# Nanobody substitutions against a gammaproteobacterial cytoplasmic protein

The target was a cytoplasmic protein from Gammaproteobacteria, possibly one domain of it: MSWTLEDLQALIDSRRGWEVDSVDSGTLIINNSEDSLIAYLTVSEQQIVVESILFPEQNVHDVDALNREILQTHKLIPLTNIGVNRVDEVNYYVAYGALSSQAKDKSIIIEIATLFRNAETFIDMYNHHLAY

The starting nanobody, numbered sequentially along its chain, was: QVQLVESGGGLVQPGGSLRLSCAASGFLISAAEIGWYRQAPGKQRELVARFDRQRRTNYADSVKGRFTISGDNAKNTVYLQMNSLKPEDTAVYYCNAAVIVSLTNSETTDYWGQGTQVTVSS

This is the structural model for those sequences.
């Protein structure tokens, strides 16, 4: 039994402190009202993916050095990973988690809540690579 | 919910100054293309000033040297400083943002504020 976007929206909308909005083509935008963090949730036949933007690549002083450190250290932070997405000619570092599309509702809530906390942790961990 | 709320408009004499604010919620301005458009009565809406996602600025020729766009990421707010105002600057000024709505699909959507009136007259 796989989650539908409608059922996911209802689940997430029941949570205090989060506002959820759907967009065309199967994406939920989840706003954490307490700290203005945003997560993007998509669902496919196989998985639920939740993502939050950390920072753009152009803010990074030495991309190769950062990428090496990320690969060595991001797995130390539970439930959340780091990847890169390109939008409109900008590469963004993103924190993300992936669950089975058959995950239990409690696991989905934990993953989203953990993503919001871990995004801040990742920004702090890698801040010394950022150049303004 | 994504919202853009403009403020700071008003009536001003030619040669005067105004500062417009666009307070954003539901997204981070640092990850959006965001800026200002204006529409005078009977005219098409036109670009005034805009940040792209690489924080490069684009200004309409008619406002270069007089208007400055800036941002404050901590307040999630974009400003338009308007100096040396002319009667032809009279318009409703709108904030617009191209907001990321899907990282997976690399998708953006445009959102508009309600607008703030700027009137320049003697």
């Amino acid at each position: 039994m796989s989650w539908t976007l409608e059922d996911l929206q209802a689940l997430i909308d029941s949570r205090r402190g989060w506002e959820v909005d759907s967009v065309d083509s199967g994406t939920l935008i989840i706003n954490n009202s307490e700290d203005s963090l945003i997560a993007y949730l998509t669902v496919s036949e196989q998985q639920i993916v939740v993502e939050s933007i950390l920072f753009p690549e152009q803010n990074v002083h030495d991309v190769d050095a950062l990428n090496r450190e990320i690969l060595q250290t991001h797995k130390l932070i539970p439930l959340t990973n780091i990847g890169v997405n390109r939008v409109d000619e900008v590469n963004y570092y993103v924190a993300y988690g992936a669950l089975s599309s058959q995950a239990k509702d409690k696991s989905i809530i934990i993953e989203i809540a953990t993503l919001f906390r871990n995004a801040e942790t990742f920004i702090d961990m890698y801040n010394h690579h950022l150049a303004y | 919910q994504v919202q853009l709320v403009e403020s700071g408009g008003g009536l001003v004499q030619p040669g005067g100054s105004l500062r417009l604010s666009c307070a954003a919620s539901g997204f981070l301005i640092s990850a959006a293309e965001i800026g200002w458009y204006r529409q005078a009565p009977g005219k098409q809406r036109e670009l005034v000033a805009r940040f792209d996602r690489q924080r490069r600025t684009n200004y309409a020729d008619s406002v270069k040297g007089r208007f400055t766009i800036s941002g404050d990421n901590a307040k999630n707010t974009v400003y338009l400083q308007m100096n040396s105002l002319k009667p032809e600057d009279t318009a409703v000024y709108y904030c617009n943002a191209a907001v990321i709505v899907s990282l997976t699909n690399s998708e953006t959507t445009d959102y508009w504020g309600q607008g703030t009136q700027v009137t320049v007259s003697s």

All structures and binding changes below were computed from predicted interfaces, not measured.

## CDR3 and the neighbouring CDR1

The first design changed I to M at position 100 in CDR3. The isoleucine lay against target Y40, V87 and Y92, with a backbone hydrogen bond to Y40. The modelled interaction got weaker, so the starting nanobody remained the incumbent, the best design so far. Methionine kept the hydrogen bond but traded packing against Y40 for target I53, while the binder shifted and its L103 lost target N85 and V94. A flexible, unbranched chain probably positioned the loop less well.

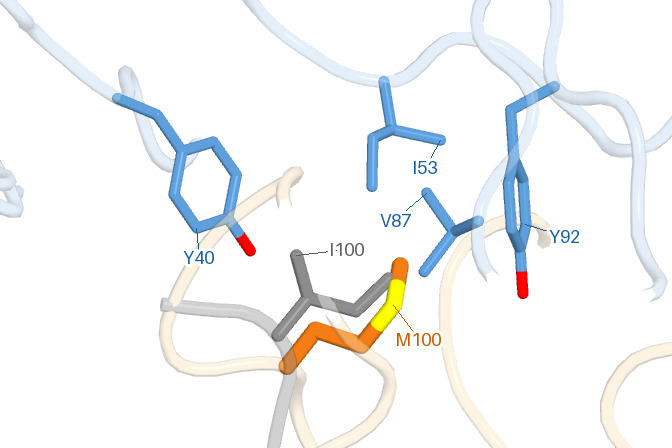
I to M at position 100, with the old side chain gray, the new one orange and target Y40, I53, V87 and Y92 blue. Throughout, dashed lines are the polar contacts of just the one model drawn; the description keeps to bonds found in a majority of the models.

The next design combined A to G at position 31, S to T at 102 and E to D at 107. Binder S102 rested on target T27, while the alanine grazed target I53 and Y92 and the glutamate grazed D24 and S25. It was predicted to bind far worse and was dropped. The binder could not be placed reliably, leaving no contacts to explain the loss.

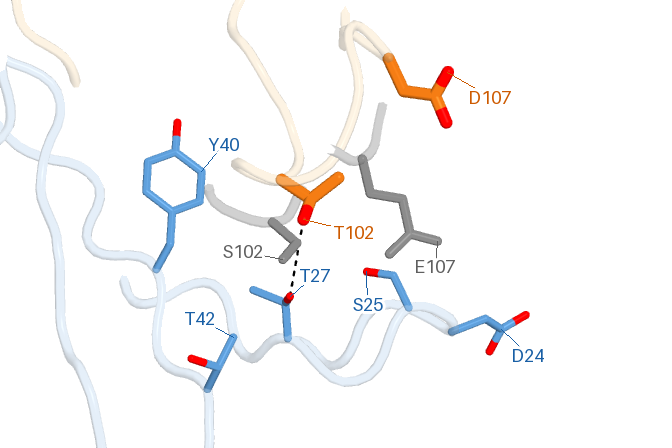
S to T at position 102 and E to D at 107, near target D24, S25 and T27.

E to R at position 107 was tried alone, replacing the glutamate that skimmed target D24 and S25. The modelled interface improved, and this design became the incumbent. Arginine lay against D24 and formed a salt bridge with it, and binder T104 gained a backbone hydrogen bond to target E51. Offering a positive charge instead of a negative one to an acidic loop probably accounted for the gain.

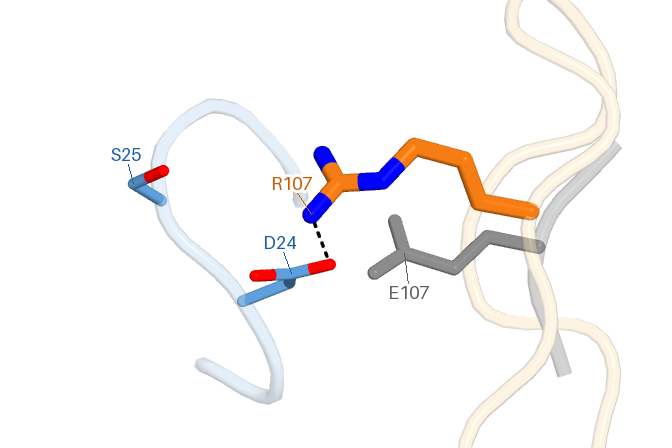
E to R at position 107, beside target D24 and S25.

L to F at position 28 came with R to Y at 107. The leucine contacted target I38, and the arginine paired with target D24. Together the substitutions were computed to be unfavorable and were not kept. Phenylalanine reached target S36 as well as I38, but tyrosine found no lasting partner. The lost salt bridge was the likelier cause, though neither substitution was isolated.

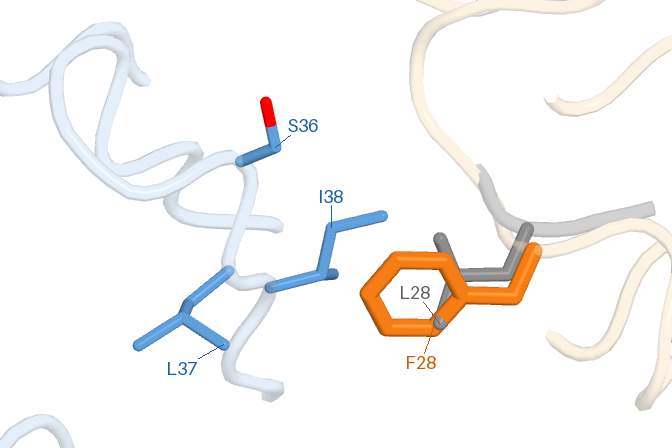
L to F at position 28, with target S36, L37 and I38.

G to D at position 26 added a side chain where CDR1 only brushed target I29, N31 and I38. Predicted binding was essentially unchanged, and the incumbent stayed. Aspartate touched N31 and hydrogen bonded to it, but also sat near the like charge of target E19. The two effects may have cancelled.

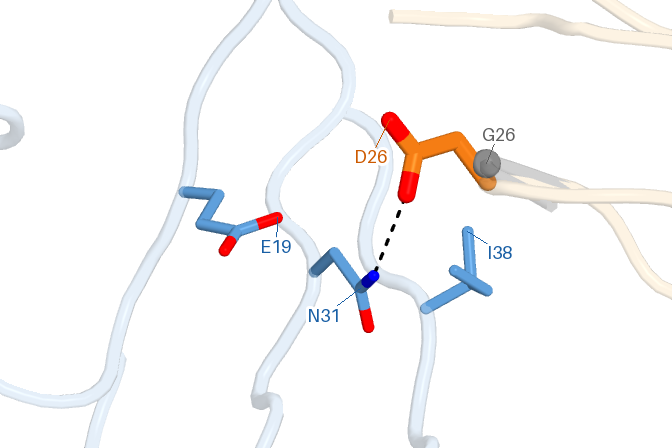
G to D at position 26, with target E19, N31 and I38.

## The target's strands around I53 and E51

One design joined Q to L at position 54, I to V at 100 and T to V at 104. The glutamine lightly touched target Q58, E89 and V90, the isoleucine sat on target Y40, V87 and Y92, and the threonine hydrogen bonded to target T42 and E51. The modelled interface deteriorated sharply, and the design was discarded. No dependable bound arrangement emerged. A smaller side chain at 100 and a missing hydroxyl at 104 were plausible causes, but could not be separated.

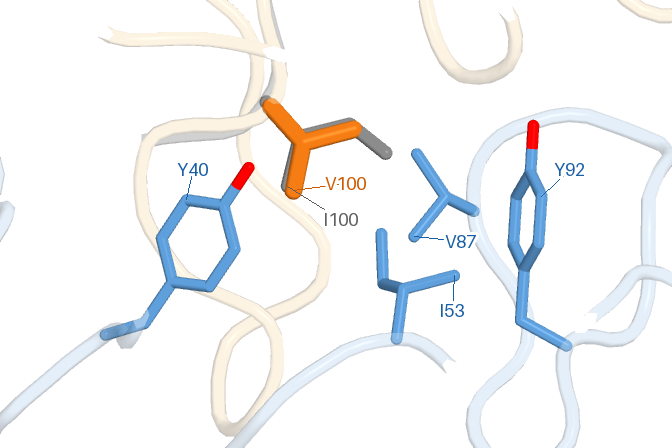
I to V at position 100, among target Y40, I53, V87 and Y92.

A to F at position 31 was paired with Q to K at 54. Both old residues made only marginal contact, alanine with target I53 and Y92, glutamine with target Q58, E89 and V90. The pair was predicted to boost binding and was carried forward. Phenylalanine settled against I53 and lysine against V90. Covering more nonpolar surface probably helped, and lysine may have suited the acidic surroundings, but neither substitution could be credited alone.

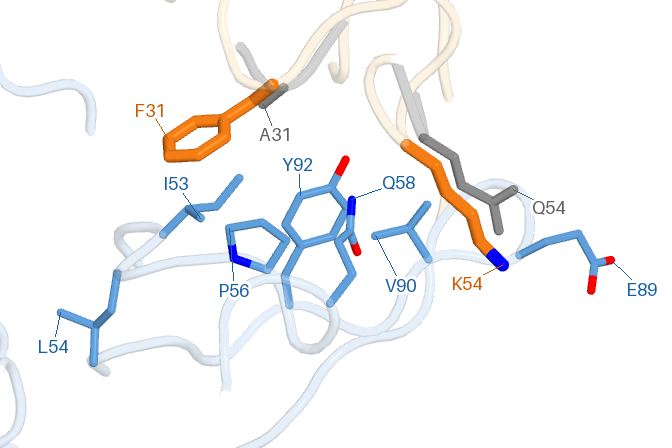
A to F at position 31 and Q to K at 54, with target I53, E89, V90 and Y92.

T to R at position 104 replaced the threonine that hydrogen bonded to target T42 and E51. The modelled interaction stayed about as strong, so the incumbent kept threonine. Arginine gave up those bonds and leaned on target V49, a contact that perhaps made up for them.

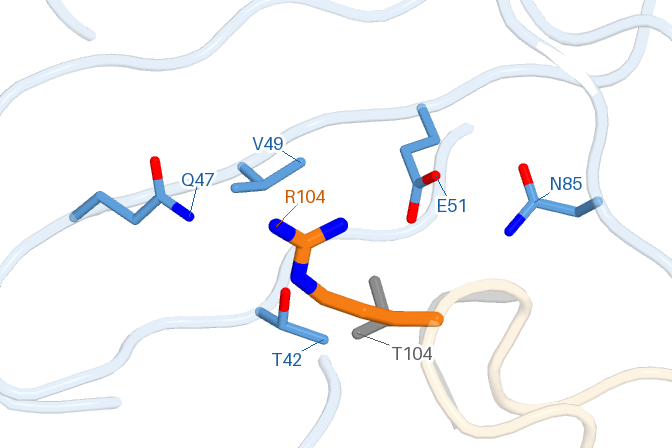
T to R at position 104, near target T42, V49 and E51.

Next came L to M at position 103 with T to I at 104. The leucine nestled among target Y40, E51, I53, N85 and V94, beside the threonine's bonds to target T42 and E51. This design was predicted to bind worse and was set aside. Methionine exchanged V94 for target V87 and Y92. Isoleucine touched T42 and kept the backbone bond to E51, but could make no side-chain hydrogen bonds. Either the altered fit or the lost polar contacts could have been responsible.

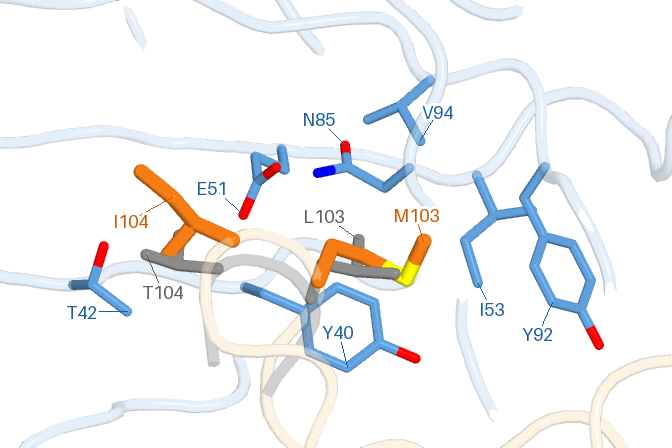
L to M at position 103 and T to I at 104, with target Y40, T42, E51 and V94.

L to M at position 103 was also combined with I to L at 100, altering both residues that lay against target Y40 and its nonpolar neighbours. The pair was computed to be strongly unfavorable, and the incumbent stood. Methionine kept the old leucine's partners, but binder L100 no longer reached target Y92. Binder V101 lost target I29 and binder T104 lost its bonds to target E51, despite new contacts elsewhere with target V87 and D88. The larger loss than in the preceding design suggested that side-chain shape at 100 mattered.

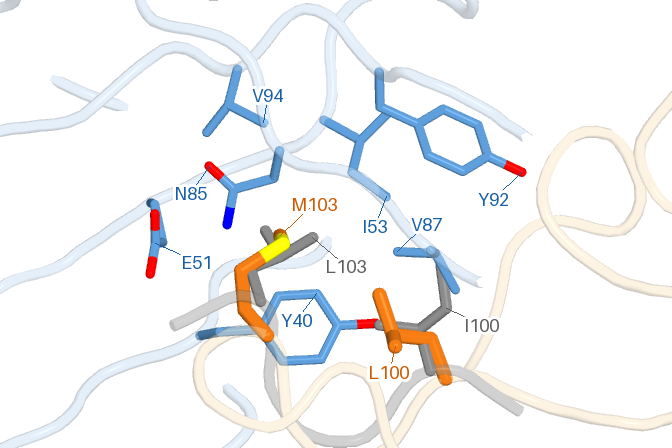
I to L at position 100 and L to M at 103, with target Y40, I53, V87 and Y92.

Another design changed L to I at position 28, I to F at 100 and R to H at 107. In the incumbent's model, the leucine grazed target S36 and I38, the isoleucine met target Y40, V87 and Y92, and the arginine touched target S25. The modelled interaction became much weaker, and nothing was kept. Phenylalanine added target I53 but lost the backbone bond to Y40, histidine made no persistent contact, and binder I28 only brushed I38. The bulky ring may have displaced CDR3, although removing the arginine could also have contributed.

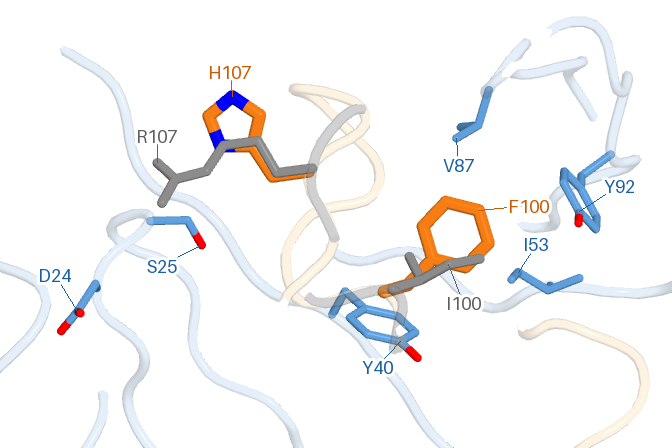
I to F at position 100 and R to H at 107, with target D24, S25, Y40 and Y92.

A to N at position 98, T to R at 104 and Y to F at 111 were made together. The alanine had no stable partner, the threonine bonded to target T42 and E51, and the tyrosine skimmed target V23. This design was predicted to bind better and became the incumbent. Asparagine just reached target D88, phenylalanine rested on V23, and arginine now formed a salt bridge with E51 while contacting target T42 and V49. Binder V101 and S102 gained contacts with target D24 and T27, respectively. Since arginine alone had made little difference, the gain apparently needed at least one of the other substitutions, perhaps through a reseating of the loop.

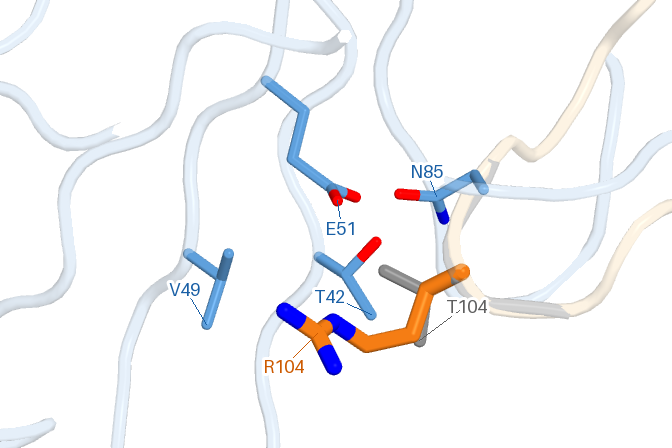
T to R at position 104, with target T42, V49, E51 and N85.

## Around target D88 and E89

K to R at position 54 accompanied R to S at 104. The lysine lay along target E89 and V90, and the arginine at 104 paired with target E51. The modelled interface was about as good as before, so the incumbent was retained. Binder R54 hydrogen bonded to the E89 backbone, while serine touched target T42 and hydrogen bonded to E51. One set of polar contacts seemingly stood in for another.

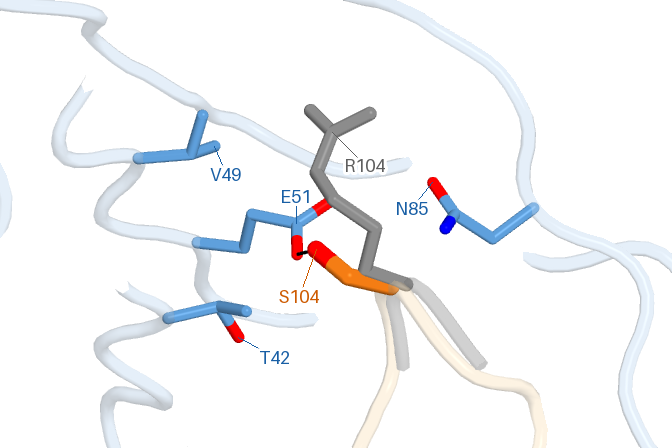
R to S at position 104, near target T42, V49 and E51.

F to V at position 31 was tried with R to Y at 53. The phenylalanine covered target I53 and Y92, and the arginine made a salt bridge to target D88 and a backbone hydrogen bond to target Q58. The substitutions were predicted to diminish binding greatly and were rejected. Valine kept both nonpolar partners, whereas tyrosine abandoned D88 and Q58 for target E89 and V90. This pointed toward the lost positive charge beside an acidic loop, without excluding a cost from the smaller valine.

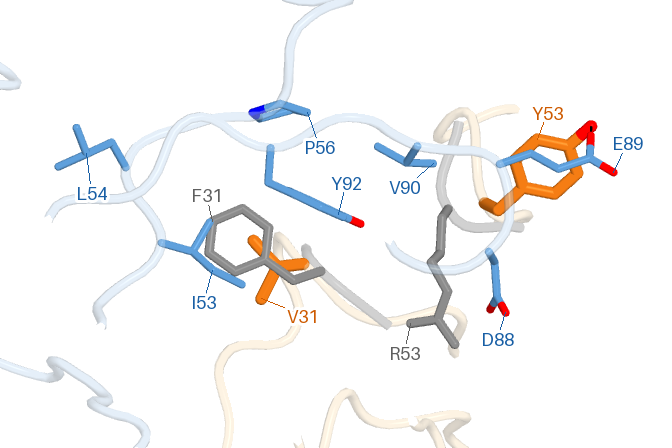
F to V at position 31 and R to Y at 53, with target I53, D88, E89 and Y92.

## Target Y40 and its surroundings

I to R at position 100 put a charged residue where isoleucine met target Y40, V87 and Y92. The design was predicted to bind far worse and was not adopted. Its position on the target was too uncertain to assign contacts. Presumably this largely nonpolar patch could not accommodate a long, charged side chain.

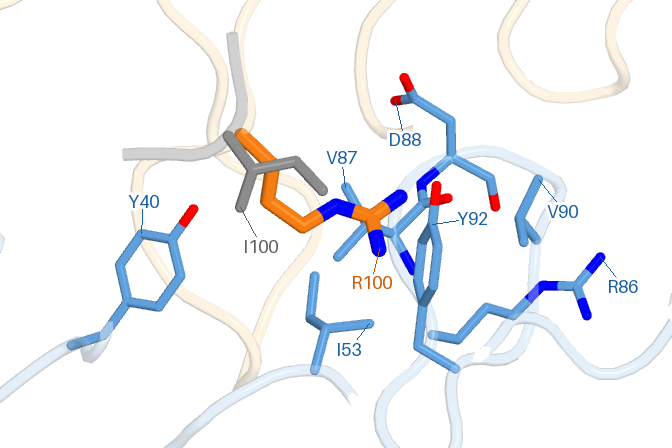
I to R at position 100, laid onto the earlier design's pose, with target Y40, V87 and Y92.

L to Q at position 103 was coupled with S to N at 106. The leucine contacted target Y40, E51, I53 and V94, and the serine hydrogen bonded to the backbone of target R86. The modelled interface deteriorated severely, leaving the incumbent in place. Glutamine lost Y40 and a backbone bond to target N85, while asparagine bonded to the backbone of target D88 instead. Burying a polar amide in the leucine's place was a likely cost, though it was not tested alone.

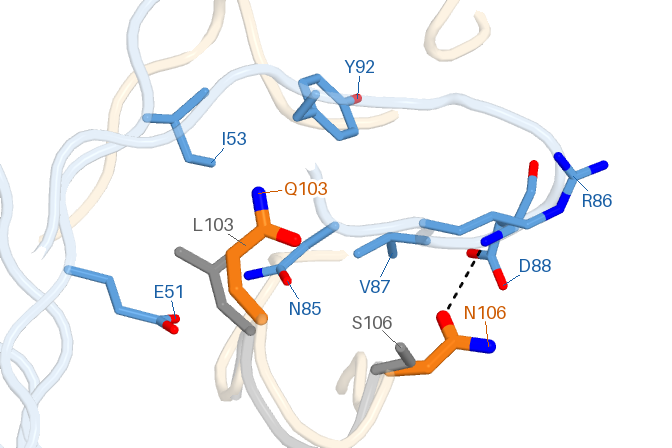
L to Q at position 103 and S to N at 106, with target I53, N85, R86 and D88.

F to Q at position 27, L to S at 28 and R to Y at 107 formed another design. The phenylalanine grazed target I38, the leucine touched target S36, and the arginine engaged target D24 and S25. The combination was computed to be highly unfavorable and was dropped. Glutamine lay against target I29 and I38, serine made only faint contact, and tyrosine touched S25 without replacing the salt bridge. Binder V101 and F111 also lost target D24 and V23, respectively. As in the other designs that removed R107, a looser hold on this target loop probably contributed.

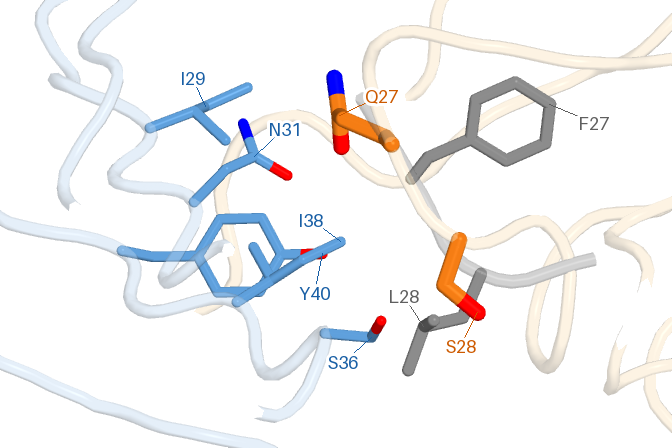
F to Q at position 27 and L to S at 28, with target I29, S36 and I38.

## The whole interface

The best design carried A to F at position 31, Q to K at 54, A to N at 98, T to R at 104, E to R at 107 and Y to F at 111. It was predicted to bind far better than the start, with a confidently modelled interface.

Its sequence was: QVQLVESGGGLVQPGGSLRLSCAASGFLISFAEIGWYRQAPGKQRELVARFDRKRRTNYADSVKGRFTISGDNAKNTVYLQMNSLKPEDTAVYYCNANVIVSLRNSRTTDFWGQGTQVTVSS

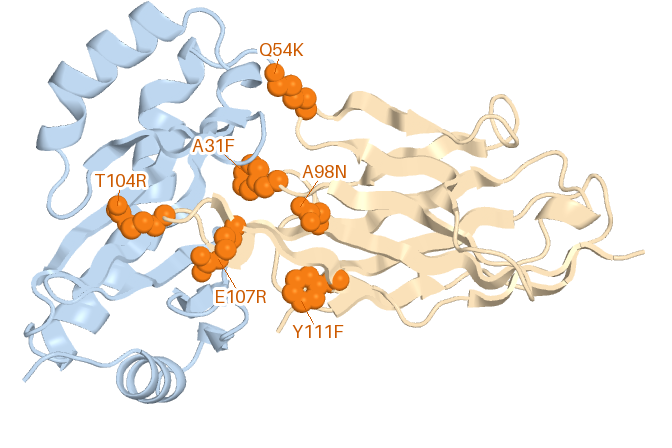
The whole final complex, with the target pale blue, the binder pale orange and side chains that differ from the start as orange spheres.

The predictions favored a closely fitted nonpolar core, with binder I100 against target Y40, V87 and Y92, and binder L103 against target Y40, I53 and V94. Every design that altered either fared worse, although only position 100 was tested alone. Binder F31 on target I53 and binder F111 on target V23 added nonpolar contact, each as part of a favorable combination.

Around that core, the predictions favored positive side chains facing the target's acids: binder R107 at target D24 most clearly, and probably binder R53 at target D88. Binder position 54 accepted lysine or arginine, and position 104 accepted threonine, serine or arginine, all capable of polar contact with target E51. The models argued against charge or a different shape at 100 and, on the less direct evidence of combined substitutions, against a polar residue at 103, a nonpolar one at 104, or an aromatic ring in place of the arginines at 53 and 107.